# Reading a kinase surface through mutations in a minibinder

The surface this binder covers is mostly helical, with a stretch of leucine, isoleucine, methionine and phenylalanine side chains bordered by polar and charged residues. It belongs to a non-specific serine/threonine protein kinase from Hymenobacteraceae, possibly one domain of the full protein. All structures and binding effects described here come from computation, not experiment.

Target sequence: MNNSIRISCDLTNLIEVRNFVREFLMPYALTENEVNLIVFAVDEISANLIIHANQKDNSKYIYLTITKEQNSFIFELSDQGVFFDGNTLDDPNLKHIIQIGQKGGIGLAMVKRIVDKLEFTTNDKGMNICRIQVTI

Starting binder, 69 residues: NLTEEEEDKRIRLIAIFLALALPKIQTGEIKTMDEMYSELEKFIEENMDKSDEEIEKLMEEYGVDDLDI

The binder's first helix runs across target K95, I98, I106, M110, F40 and L37. Its second meets target F40, E44, I106 and G107. Each design mutates the best design so far and is compared with it.

## R10L

R10L, in the first helix, is predicted to destabilize the complex greatly. Binder R10 has no steady contact with the target, yet the leucine version cannot be placed reliably. The contacts do not explain this result.

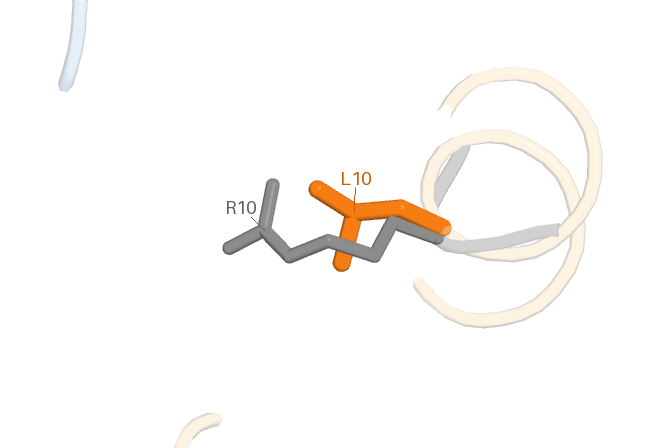
R10L laid onto the earlier pose, with the old side chain gray and the new one orange; target residues, blue in these close-ups, are too distant to appear. These views use one predicted model apiece and draw its polar contacts as dashes; the description keeps to bonds found in a majority of the models.

## I14R

With I14R, the design is a poorer predicted binder. The first-helix isoleucine rests against target I98 and I106, whereas arginine forms a salt bridge with target E44 in a shifted pose. Some hydrophobic contacts appear elsewhere and others vanish. The new charge pair probably cannot repay the disturbed packing.

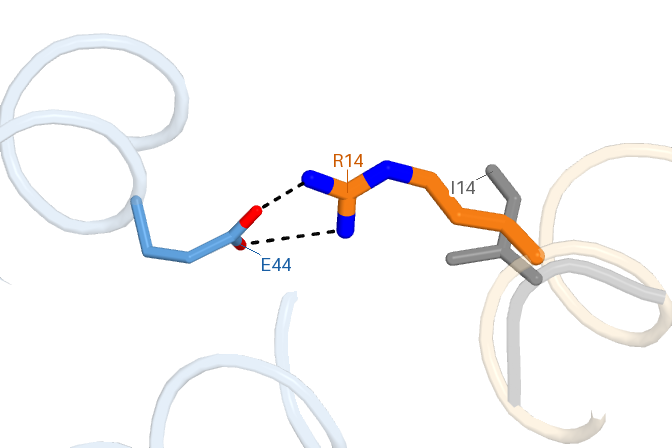
I14R and target E44, with the old binder laid onto the new pose.

## E7Y and Y37F

Together, E7Y and Y37F score far below the starting design, leaving the pose uncertain. Binder E7, in the first helix, has no regular partner. Binder Y37, in the second, hydrogen-bonds to the backbone of target K103 and G107. Phenylalanine lacks the hydroxyl for that job, a plausible cost, though either mutation could be responsible.

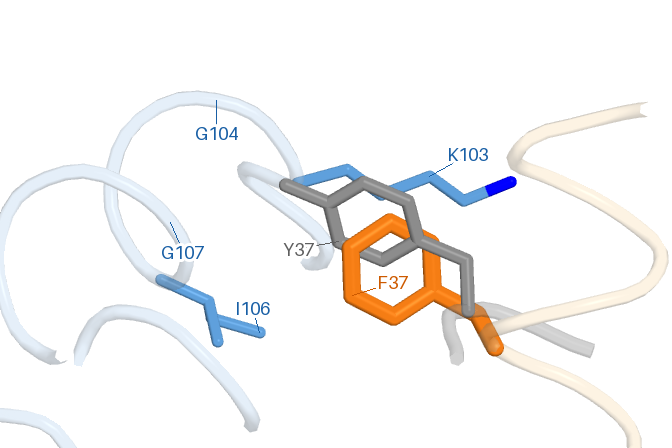
Y37F beside target K103, G104, I106 and G107.

## I25F and L67I

The pair I25F and L67I is predicted to bind much worse, and no dependable pose emerges. Binder I25, in the first helix, fits against target L37, F40 and M110, where a rigid ring may be too bulky. Binder L67, in the tail, only grazes target P92 and N93. Their effects cannot be separated.

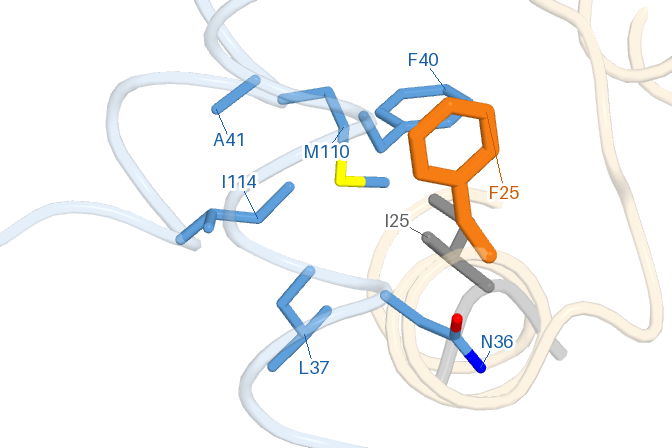
I25F laid onto the earlier pose, among target N36, L37, F40, A41, M110 and I114.

## T27S

T27S is predicted to stabilize the complex. At this first-helix position, threonine and serine both just brush target N33 and N36, so the contacts offer no explanation. Serine keeps the hydroxyl and drops a methyl group, which might ease the local fit. T27S is carried forward.

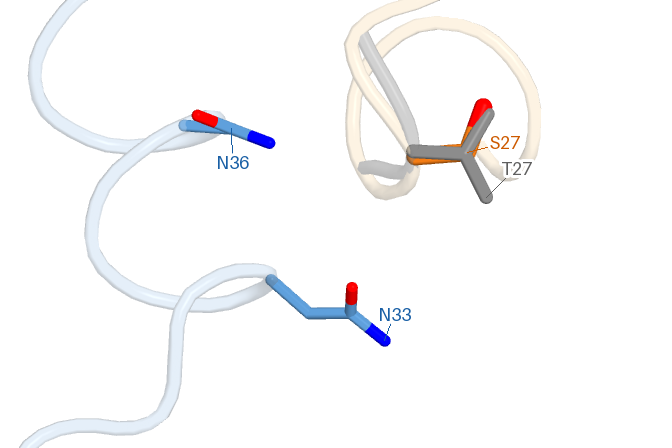
T27S next to target N33 and N36.

## L40E

The L40E design scores below the best design so far. Leucine in the binder's second helix leans on target I106, while glutamate hardly reaches it. A carboxylate is costly to strip of water, so it is probably a poor neighbor for this nonpolar side chain.

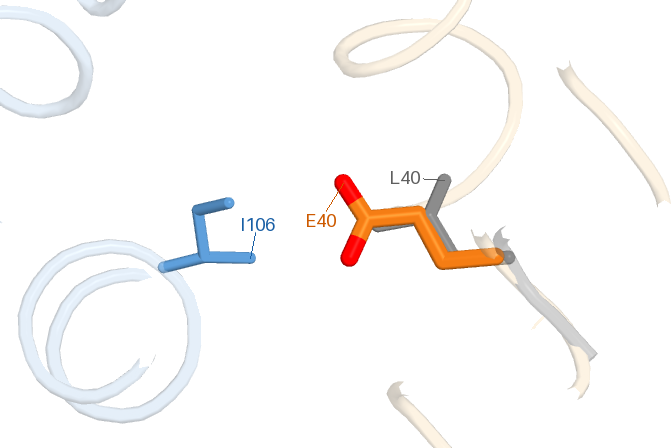
L40E with target I106.

## I11R

I11R makes a poorer predicted binder. The first-helix isoleucine lies against target K95. Arginine reaches target L94 and I98 as well, but brings its positive charge close to K95, and binder L18 loses touch with target L94. Repulsion and that lost packing may outweigh the longer reach.

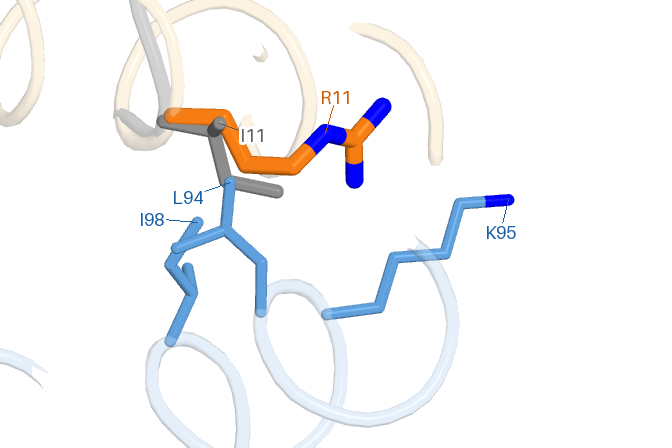
I11R with target L94, K95 and I98, the old binder laid onto the new pose.

## L18T and Y37M

Combining L18T and Y37M is predicted to destabilize the complex severely. Binder L18, in the first helix, contacts target L94, M110 and R113; threonine meets I106 and M110 in a different pose. Methionine cannot make the tyrosine's hydrogen bonds and ends up against target N36, L37 and F40. Losing either original side chain could have unseated the binder.

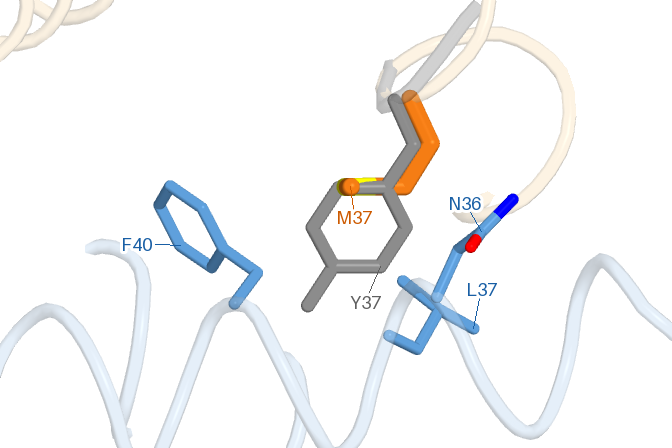
Y37M with target N36, L37 and F40, the old binder laid onto the new pose.

## T32W

With T32W, the binder is predicted to bind far worse. The threonine sits in the loop between the first two helices and lightly touches target R18, F40 and D43. Tryptophan yields no trustworthy placement, perhaps because its large ring system has no room there.

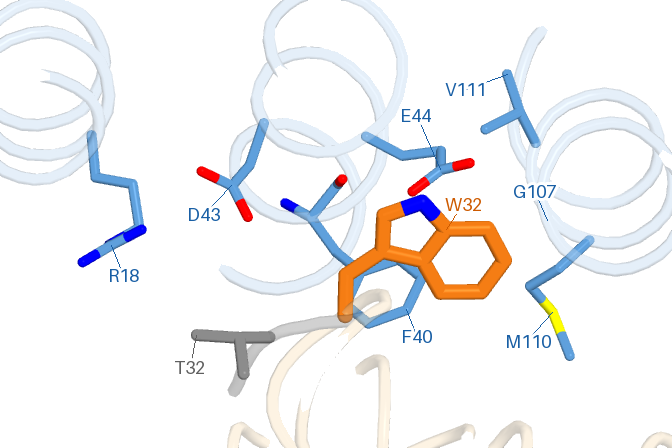
T32W laid onto the earlier pose, near target R18, F40, D43, E44, G107, M110 and V111.

## I25V and Q26Y

I25V with Q26Y scores far below the best design so far, and the pose becomes unreliable. Valine shortens the side chain that meets target L37, F40 and M110. Tyrosine adds bulk where binder Q26 lies against target N33 and L37 and makes a backbone hydrogen bond with N36. Either first-helix change might spoil the fit.

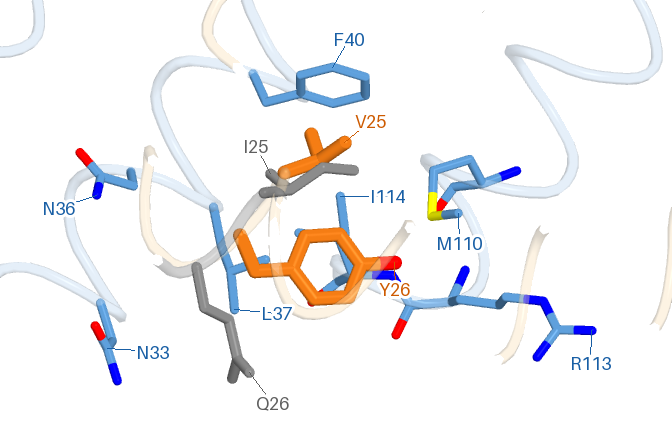
I25V and Q26Y laid onto the earlier pose, with target N33, N36, L37, F40, M110, R113 and I114.

## M33K

M33K gives a much poorer predicted binder. This second-helix methionine nestles against target F40, E44 and G107. Lysine could in principle pair with E44, but the complex has no convincing pose. A long, charged side chain may be hard to bury in so confined a space.

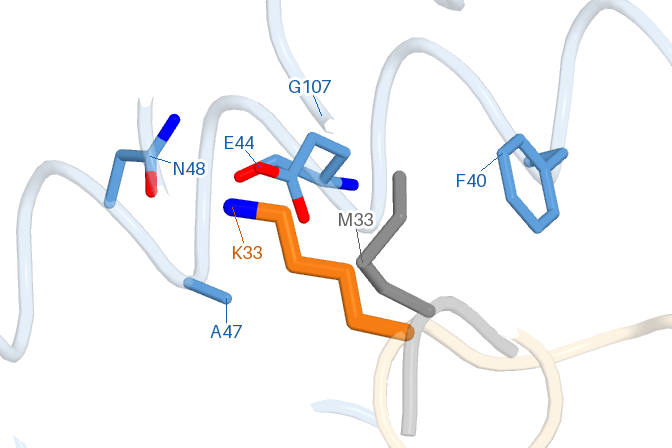
M33K laid onto the earlier pose, near target F40, E44, A47, N48 and G107.

## D34E

D34E scores about level with the best design so far. Neither acid makes a lasting target contact from this second-helix position, so an extra methylene has little to alter. The aspartate stays.

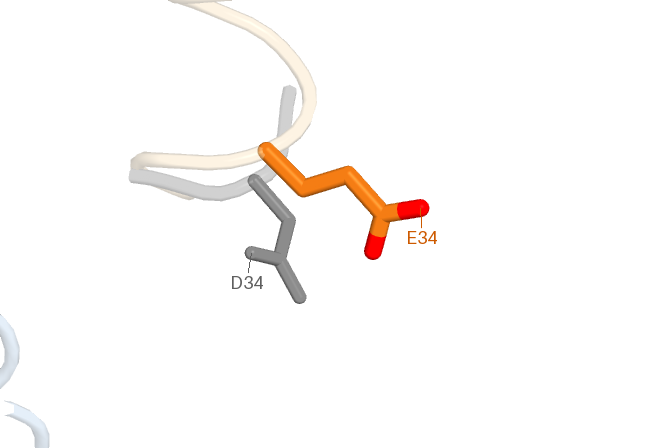
D34E, with no target residue near enough to draw.

## M33S

M33S is predicted to stabilize the complex greatly. Serine gives up methionine's contacts with target F40 and G107, but hydrogen-bonds to target E44 and makes a backbone hydrogen bond with D43. Binder Y37 now hydrogen-bonds to E44 too, and binder T32 settles against target R18.

A small hydroxyl side chain seems to let the helix approach the acidic patch, which the longer methionine and lysine may prevent. M33S joins T27S in the best design so far.

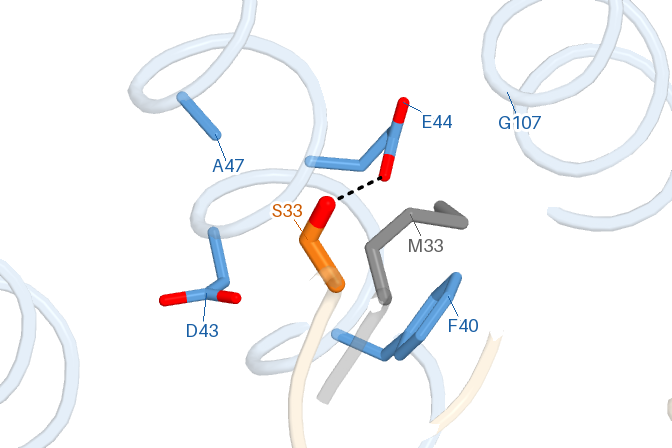
M33S among target F40, D43, E44, A47 and G107.

## I14F and S33I

The design carrying I14F and S33I is predicted to bind much worse, with its placement in doubt. Phenylalanine may crowd target L94, I98 and I106, which binder I14 touches. Isoleucine at binder position 33 removes the hydroxyl facing target E44 and adds bulk. Neither mutation can be blamed alone.

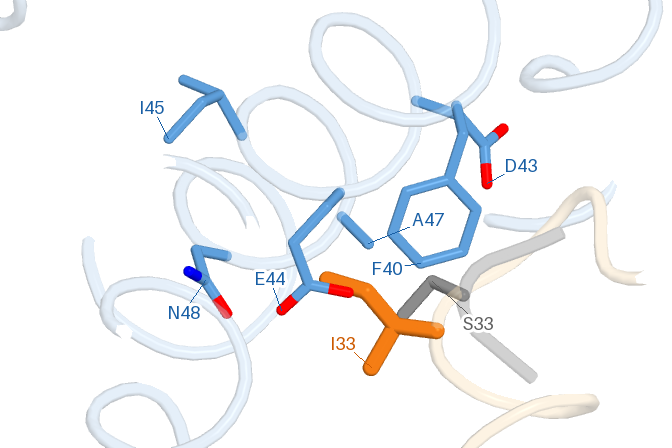
S33I laid onto the earlier pose, near target F40, D43, E44, I45, A47 and N48.

## I11V

I11V leaves predicted binding about the same. Valine touches target K95 and I98 just as isoleucine does. Set beside the arginine result, this suggests that a compact, uncharged side chain is enough. The isoleucine is retained.

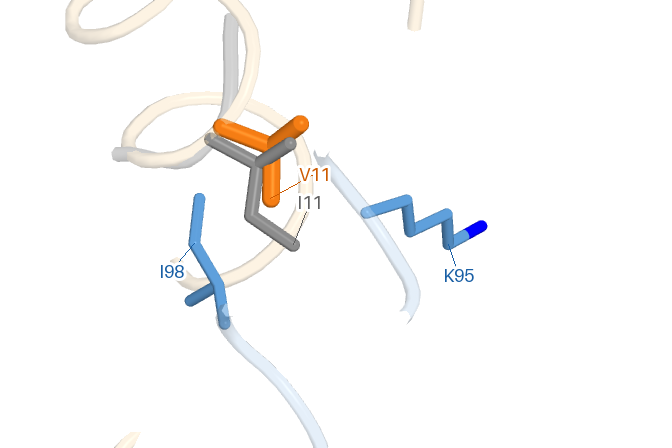
I11V against target K95 and I98.

## Q26R

The Q26R design is about as good a predicted binder as the best design so far. Arginine preserves the contacts with target N33 and L37 and the backbone hydrogen bond with N36. Binder L22 also gains contact with target M110 and I114, to no evident benefit. Glutamine stays.

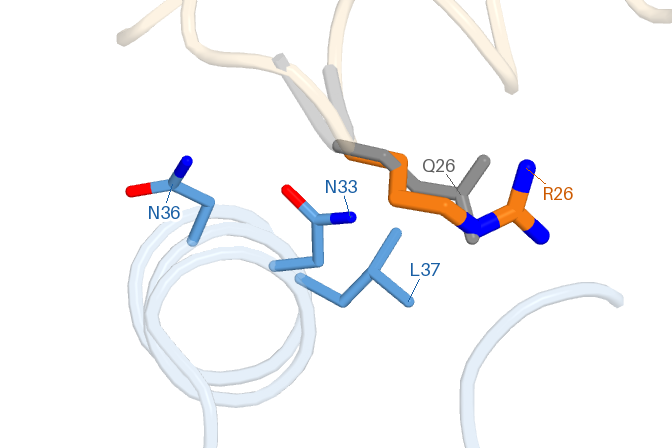
Q26R beside target N33, N36 and L37.

## R10L and M36F

R10L together with M36F is predicted to bind better. In the second helix, methionine touches target F40 and M110; phenylalanine keeps both and adds I106 and G107. Binder L22 also meets target M110, while binder position 10 still has no steady partner.

The ring plausibly fills the hydrophobic surface more fully. However, M36F is never tested alone, and R10L alone scored far lower in the starting design, so the credit belongs to the pair. Both are kept.

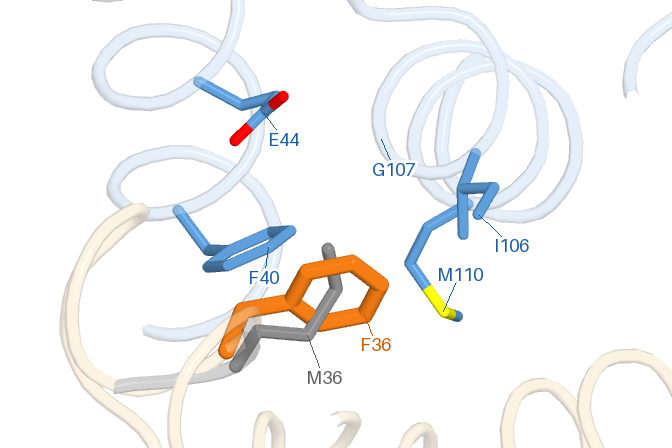
M36F among target F40, E44, I106, G107 and M110.

## The final design

The best design overall carries R10L, T27S, M33S and M36F. It scores far above the start, and its interface is predicted with confidence.

Final sequence: NLTEEEEDKLIRLIAIFLALALPKIQSGEIKTSDEFYSELEKFIEENMDKSDEEIEKLMEEYGVDDLDI

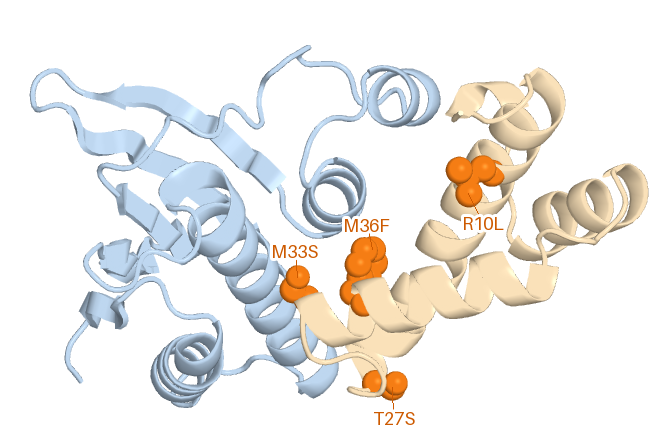
The final complex, with the target pale blue, the binder pale orange and side chains that differ from the start as orange spheres.

## What this target wants from a binder

The predictions favor nonpolar side chains over target L37, F40, L94, I98, I106 and M110. Binder I11, I14, L18, L22 and I25 supply them from the first helix, and F36 and L40 from the second. Valine also serves at binder position 11, and glutamine or arginine at 26, on the interface's edge.

At target D43 and E44, the predictions favor hydrogen-bond donors: a small serine at binder position 33, supported by Y37, which links target E44 and the backbone of G107. Serine is also preferred to threonine at binder position 27, for unclear reasons.

They disfavor arginine at binder positions 11 and 14, glutamate at 40, lysine at 33 and tryptophan at 32, even where a salt bridge is available. Replacing binder L18, I25 or Y37, or putting a ring at 14 or 26, also looks risky, though that evidence comes only from paired mutations.